The target is an HNH endonuclease from Alphaproteobacteria.

Target sequence: RPFNANSAQTQFKKGDAPANRLPLWSERHNEDGYIEIKVPQRNPHTGHSTRFMHKHRYLWELENGPLPTGMCLKALDGDKTNTDPSNWKMIPRALLPRLNGRFGRDYENAAPEMKPLILATAQLEHASREAKKR

Starting binder: MSEIERQIEEFLKKLGLSAPEEIQDAYDRYKKGELSESQKKIHEENIKKYPEFFELLDAIKAQ

Co-folded model of the target and the binder:
Amino acid sequence: RPFNANSAQTQFKKGDAPANRLPLWSERHNEDGYIEIKVPQRNPHTGHSTRFMHKHRYLWELENGPLPTGMCLKALDGDKTNTDPSNWKMIPRALLPRLNGRFGRDYENAAPEMKPLILATAQLEHASREAKKR
Amino acid sequence: MSEIERQIEEFLKKLGLSAPEEIQDAYDRYKKGELSESQKKIHEENIKKYPEFFELLDAIKAQ
Repeated sequence: RPFNANSAQTQFKKGDAPANRLPLWSERHNEDGYIEIKVPQRNPHTGHSTRFMHKHRYLWELENGPLPTGMCLKALDGDKTNTDPSNWKMIPRALLPRLNGRFGRDYENAAPEMKPLILATAQLEHASREAKKR
Repeated sequence: MSEIERQIEEFLKKLGLSAPEEIQDAYDRYKKGELSESQKKIHEENIKKYPEFFELLDAIKAQ
């Protein structure tokens, strides 16, 4: 039989441990640039008694209470790894199209000094539009 | 099961938490200084918010 050397190799790498073997409060970076943290809450998809969630959301909710339905958190400095609750603003999820790049203000690519202005303008336009609908 | 264990279970149910053995393990590591600064701060906020729960964890350990 042909020998396949790759199938015989054992790989042990720092940070490659399966998520279910990590201790509580372990942190990891995800592909989207967020930090995740292991919390003692049941994972409804796996049935495990722990799960990973965004660290910024965990810390924000610890300080501020549960994030209401229809709301999300946006990084004020644009740094997803800055999990200090003061860096995260609760906004309506419906605001996101006004911040995304194609037909919005392209918040993510804006200069850091412009981000607060872009956010404030989008919030004002959203509130104005909602008032007209009512 | 002991009264202390019953009270721990009631706290977990009320808070919507699970994994009591992992919670105990994390608290033990906190007391030994084995956590990172970030993890230590999280644990300190939880102790501040729920001091009675961590008193129960200390009590069950003393049994």

None of these binders has been made or tested, so every structure and binding effect is a prediction.

## Candidate 1

What happens with A26P and Q39M? Binder A26 rests against target L24, while binder Q39 lies on target W25 and hydrogen-bonds to its backbone.

The pair is expected to reduce affinity sharply, and no reliable complex emerges. Proline may disrupt the binder's second helix, and methionine lacks glutamine's hydrogen-bonding amide, so either could be responsible.

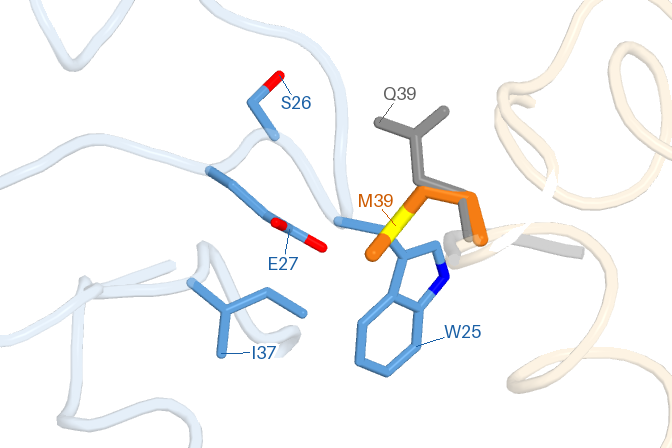
Q39M on the earlier pose near target W25, S26, E27 and I37, with the old side chain gray, the new one orange and target residues blue. The close-ups each come from a single predicted structure, whose polar contacts are dashed; some don't hold up in repeat predictions, and the text doesn't count them.

## Candidate 2

Does Q24K matter, when Q24 in the binder's second helix has no lasting target contact?

A large drop in affinity is expected, and the binding pose becomes uncertain. The contacts do not explain why.

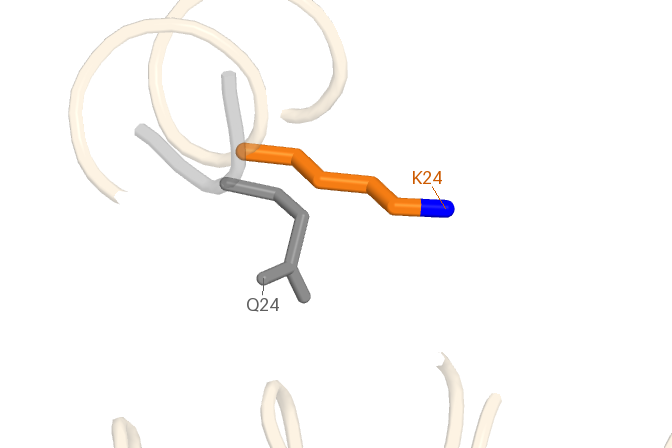
Q24K, with no target residue close enough to draw.

## Candidate 3

What does L17I do in the binder's loop, where L17 grazes target P40 and Q41?

Expected affinity hardly moves, so leucine stays. I17 brushes only P40, while binder S18, A19 and I42 pick up contacts with target R42, P40 and K55, respectively, to no evident benefit.

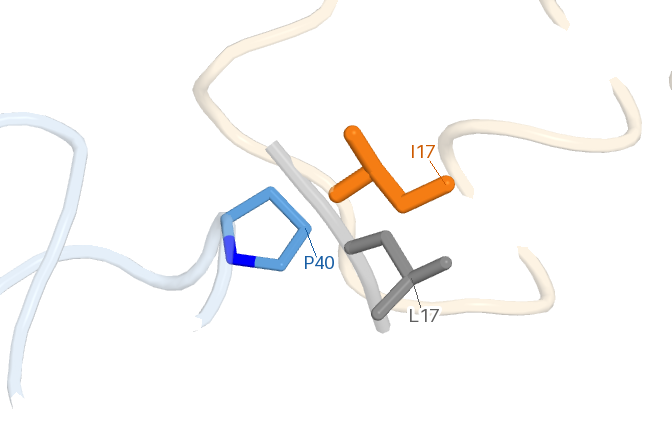
L17I beside target P40, with the old binder overlaid on the new pose.

## Candidate 4

How do N46K and E55R fare? Binder N46 hydrogen-bonds to target Y58, and binder E55 makes no stable contact.

Together they are expected to reduce affinity greatly, leaving no dependable pose. Losing the Y58 bond or adding positive charge may be the cause.

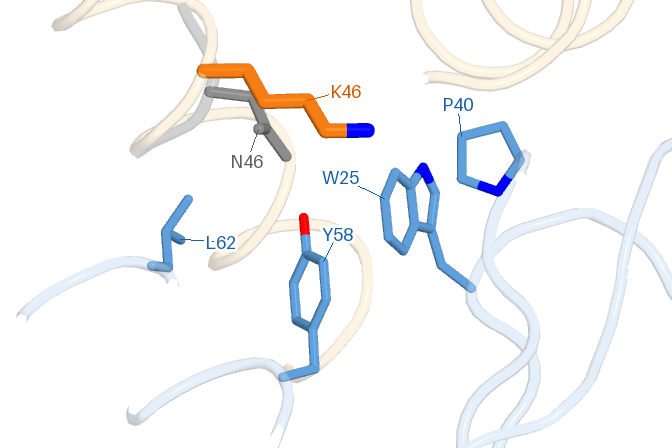
N46K on the earlier pose near target W25, P40, Y58 and L62.

## Candidate 5

What about K40R and I60L, in the binder's third and fourth helices, where neither residue steadily touches the target?

This candidate is expected to enhance affinity and becomes the best design so far. The new residues also stay off the interface, so contacts cannot account for the gain or credit either substitution.

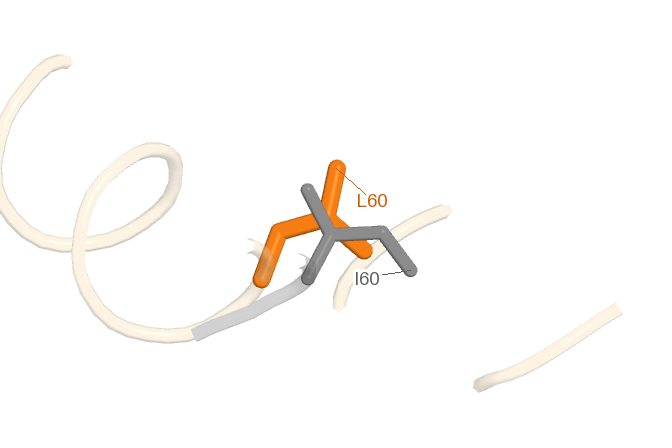
I60L, with no target residue within drawing range.

## Candidate 6

What follows from L17M and S38E? Binder L17 now leans on target P40, and binder S38 hydrogen-bonds to target E27 and K55.

Expected affinity falls far below that of the best design so far, with no convincing pose. Glutamate may crowd the serine's site and repel E27, although L17M could contribute.

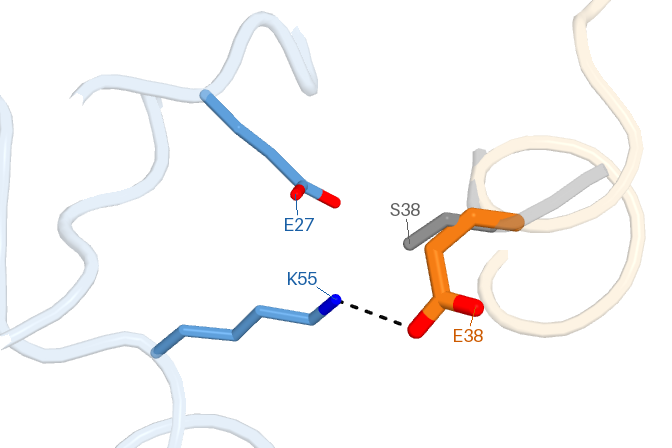
S38E near target E27 and K55.

## Candidate 7

How does the binder respond to A19L and E45V? Its A19 sits against target S49, and its E45 against target L62.

The substitutions are expected to reduce affinity severely, and the complex cannot be placed reliably. Leucine may be too bulky for the loop, or valine may weaken the third helix.

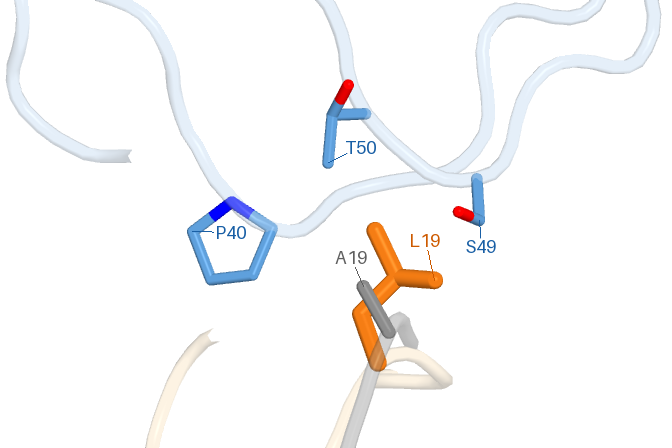
A19L on the earlier pose near target P40, S49 and T50.

## Candidate 8

What do E22R and I23V do to the second helix? Both original binder residues contact target L24, and I23 also reaches target P40.

A steep loss of affinity is expected, without a clear pose. Arginine reverses the charge near target R21, while valine shortens a hydrophobic contact, and their effects cannot be separated.

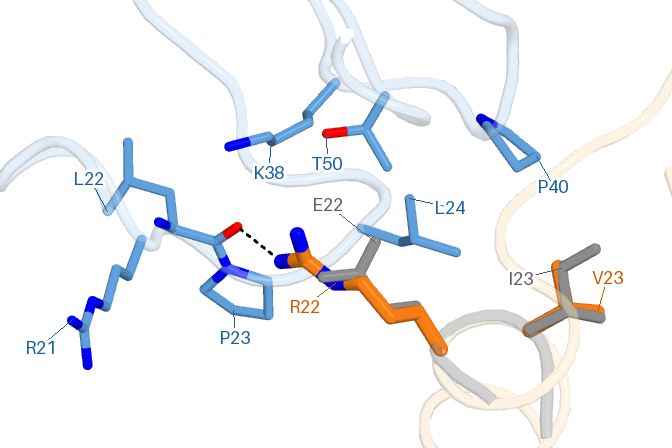
E22R and I23V near target R21, L22, P23, L24, K38, P40 and T50.

## Candidate 9

What comes of H43Q, where H43 in the binder's third helix only skims target W25?

It is expected to enhance affinity and is carried forward alongside K40R and I60L. Q43 hydrogen-bonds to W25, and binder N46 now rests on that tryptophan too. The flexible amide probably reaches a partner that the histidine ring could not.

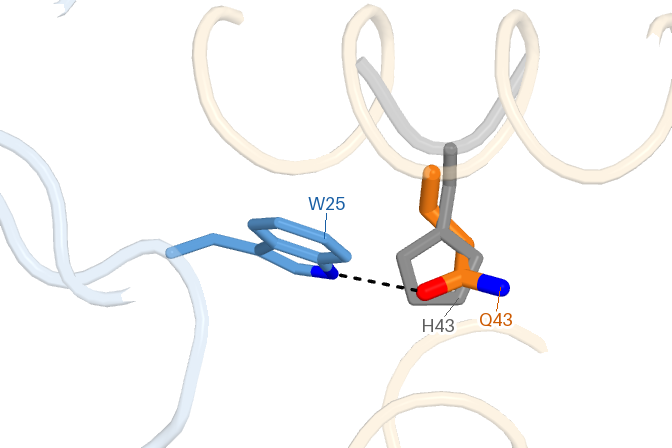
H43Q beside target W25.

## Candidate 10

How does E22L fare, given that binder E22 lies against target L24?

It is expected to reduce affinity drastically, and no trustworthy pose remains. Leucine might seem a natural partner for L24, but this result and candidate 8 suggest that the negative charge matters here.

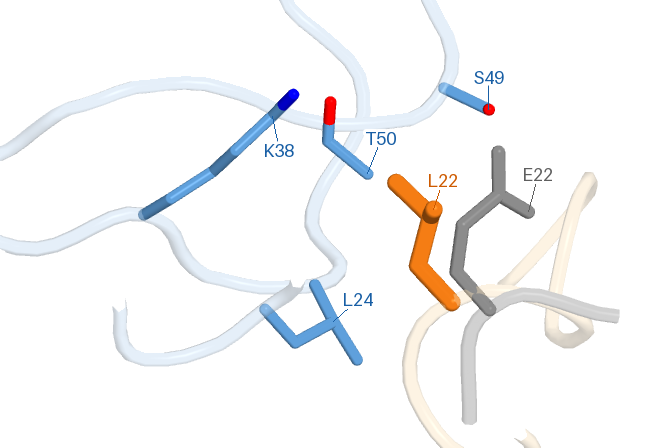
E22L on the earlier pose near target L24, K38, S49 and T50.

## Candidate 11

What does N46L change? Binder N46 touches target W25 and hydrogen-bonds to target Y58.

Lower affinity is expected. L46 keeps the W25 contact but cannot make the Y58 bond, which is the likely cost. Binder I42 also loses touch with target I37, while binder S18 adds a hydrogen bond to the backbone of target P40.

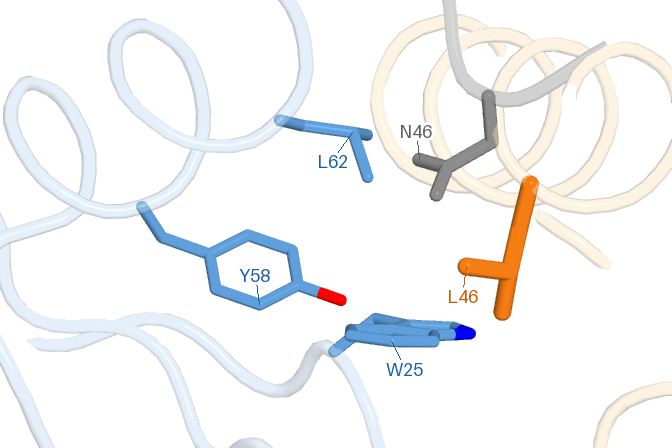
N46L near target W25, Y58 and L62.

## Candidate 12

What is the effect of S18D? Binder S18 pairs backbone to backbone with target P40, hydrogen-bonds to the backbones of target R42 and S49, and nestles against S49.

The substitution is expected to reduce affinity. D18 trades that network for a salt bridge with R42. Binder E22 gains contact with target T50, and binder I23 leaves target L24. The charge pair apparently cannot replace serine's close fit to the target loop.

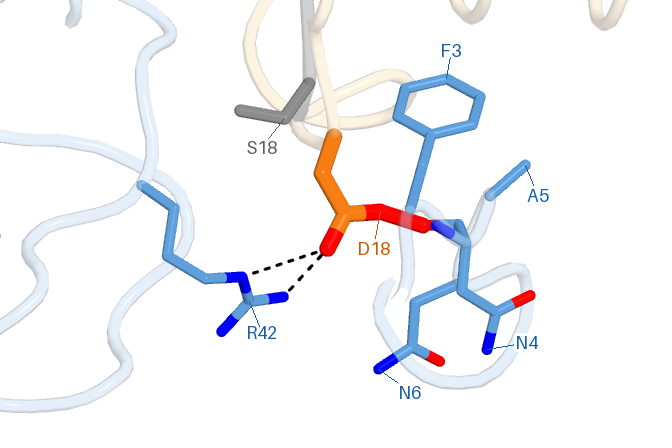
S18D near target F3, N4, A5, N6 and R42, with the old binder overlaid on the new pose.

## Candidate 13

What happens with I42V, where binder I42 lies against target W25 and I37?

Affinity is expected to rise, making this the best design so far. V42 keeps those contacts and adds target L59, while binder Y50 meets target L62. The smaller side chain may let the third helix settle closer to the target.

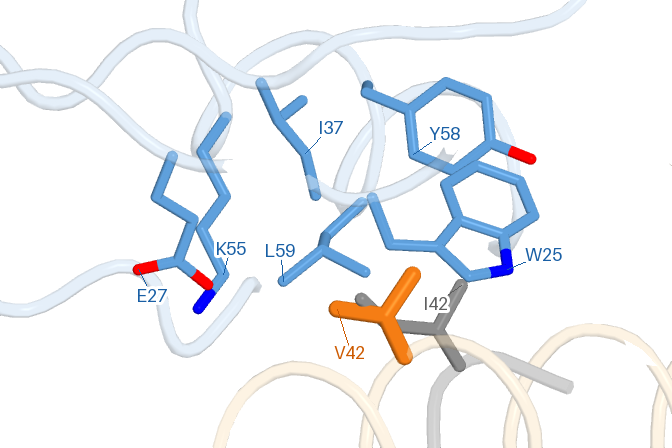
I42V among target W25, E27, I37, K55, Y58 and L59.

## Candidate 14

What does A19D do where binder A19 meets target S49?

Expected affinity is essentially unchanged, and alanine is kept. D19 hydrogen-bonds to S49 and touches both it and target T50, but the cost of shedding water from the charge may cancel the benefit.

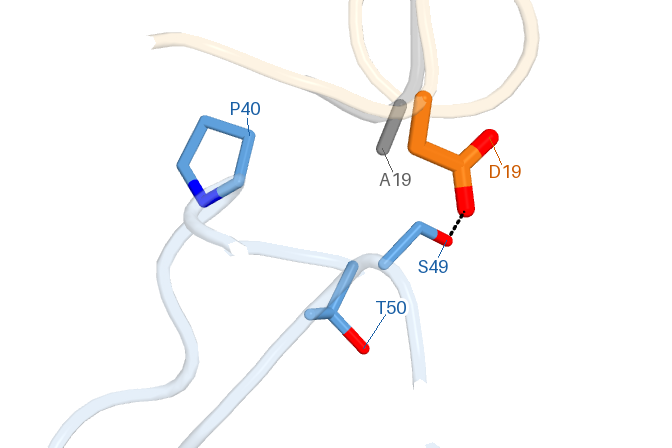
A19D near target P40, S49 and T50.

## Candidate 15

How do G16L and S38T fare? In the binder's loop, G16 just brushes target Q41, while binder S38 hydrogen-bonds to target E27 and K55.

They are expected to reduce affinity substantially, with no settled pose. The loop may need glycine's flexibility, or threonine's extra methyl group may crowd the serine's site.

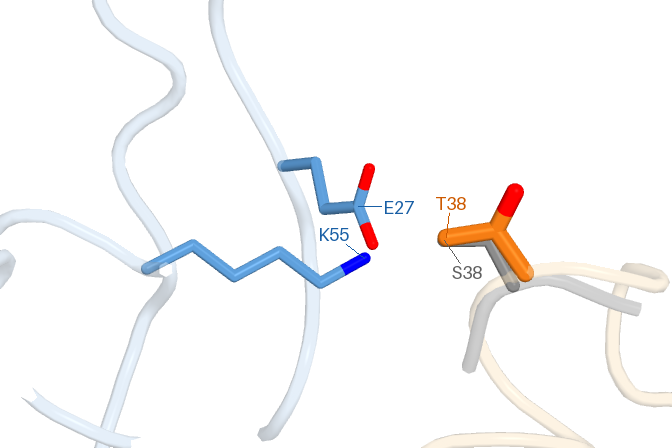
S38T on the earlier pose near target E27 and K55.

## Candidate 16

What results from Q39S and K49M? Binder Q39 rests on target W25, and binder K49 on target L62.

Little change in affinity is expected, and neither is adopted. Both contacts persist, and S39 also hydrogen-bonds to the W25 backbone. These positions seem to allow some variety.

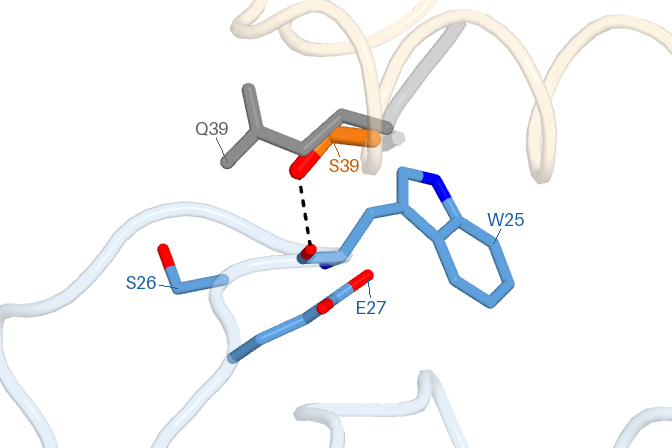
Q39S near target W25, S26 and E27.

## Candidate 17

What does K49Q do on its own, with binder K49 lying along target L62?

Expected affinity stays level, so lysine remains. Q49 makes the same contact, as methionine does, suggesting that a long side chain matters more here than charge.

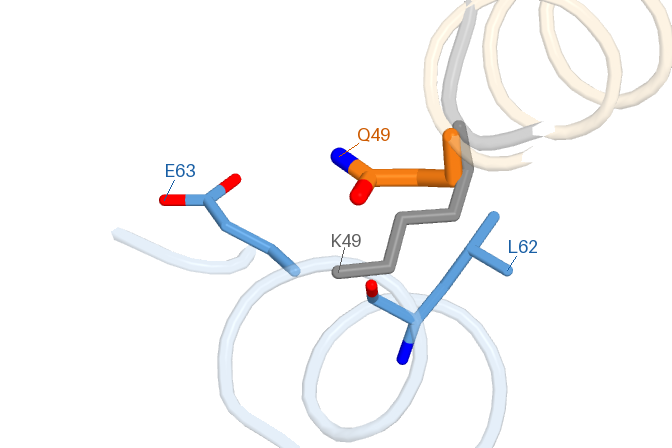
K49Q beside target L62 and E63.

## Candidate 18

What follows from V42I and N46A? Binder V42 contacts target W25, I37 and L59, while binder N46 touches target W25 and L62 and hydrogen-bonds to target Y58.

The pair is expected to reduce affinity markedly. I42 misses L59 and A46 holds no steady contact, although binder A19 gains target P40. Candidates 11 and 13 suggest that both substitutions contribute.

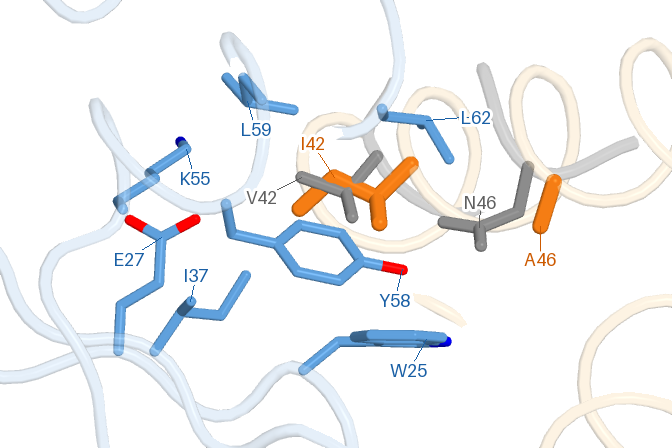
V42I and N46A among target W25, E27, I37, K55, Y58, L59 and L62.

## What the target favors

The best design overall is candidate 13, carrying K40R, I42V, H43Q and I60L. It has a confidently modelled interface and is expected to bind far more tightly than the starting binder.

Final binder: MSEIERQIEEFLKKLGLSAPEEIQDAYDRYKKGELSESQRKVQEENIKKYPEFFELLDALKAQ

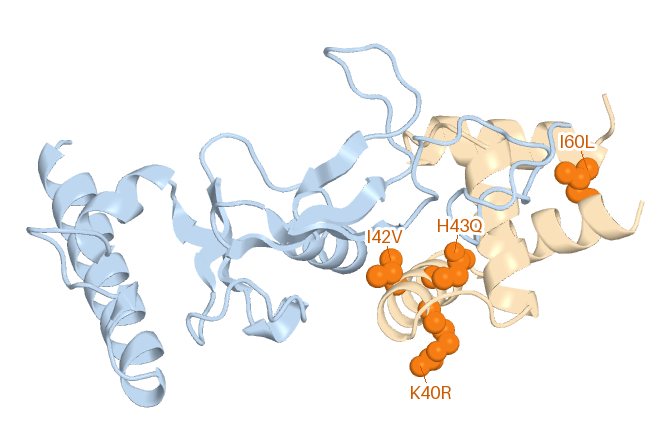
The final complex, with the target pale blue, the binder pale orange and side chains that differ from the start as orange spheres.

The predictions favor a third helix that combines compact hydrophobic packing with well-placed polar groups. At binder position 42, valine suits target W25, I37 and L59 better than isoleucine. Binder Q43 supplies an amide for target W25, and N46 one for target Y58. Binder S38 links target E27 and K55, though its replacements are tried only in pairs. Binder positions 39 and 49 appear more permissive.

In the loop, the predictions favor serine at binder position 18, bonded to the backbone of target P40, R42 and S49, with a small neighbor at 19. In the second helix they favor glutamate at 22, which forms a salt bridge with target R21 in the final model, while binder I23 and A26 cover target L24.

The predictions argue against trading binder S18, E22 or N46 for the alternatives tried, and against lysine at binder position 24, even though Q24 makes no steady contact.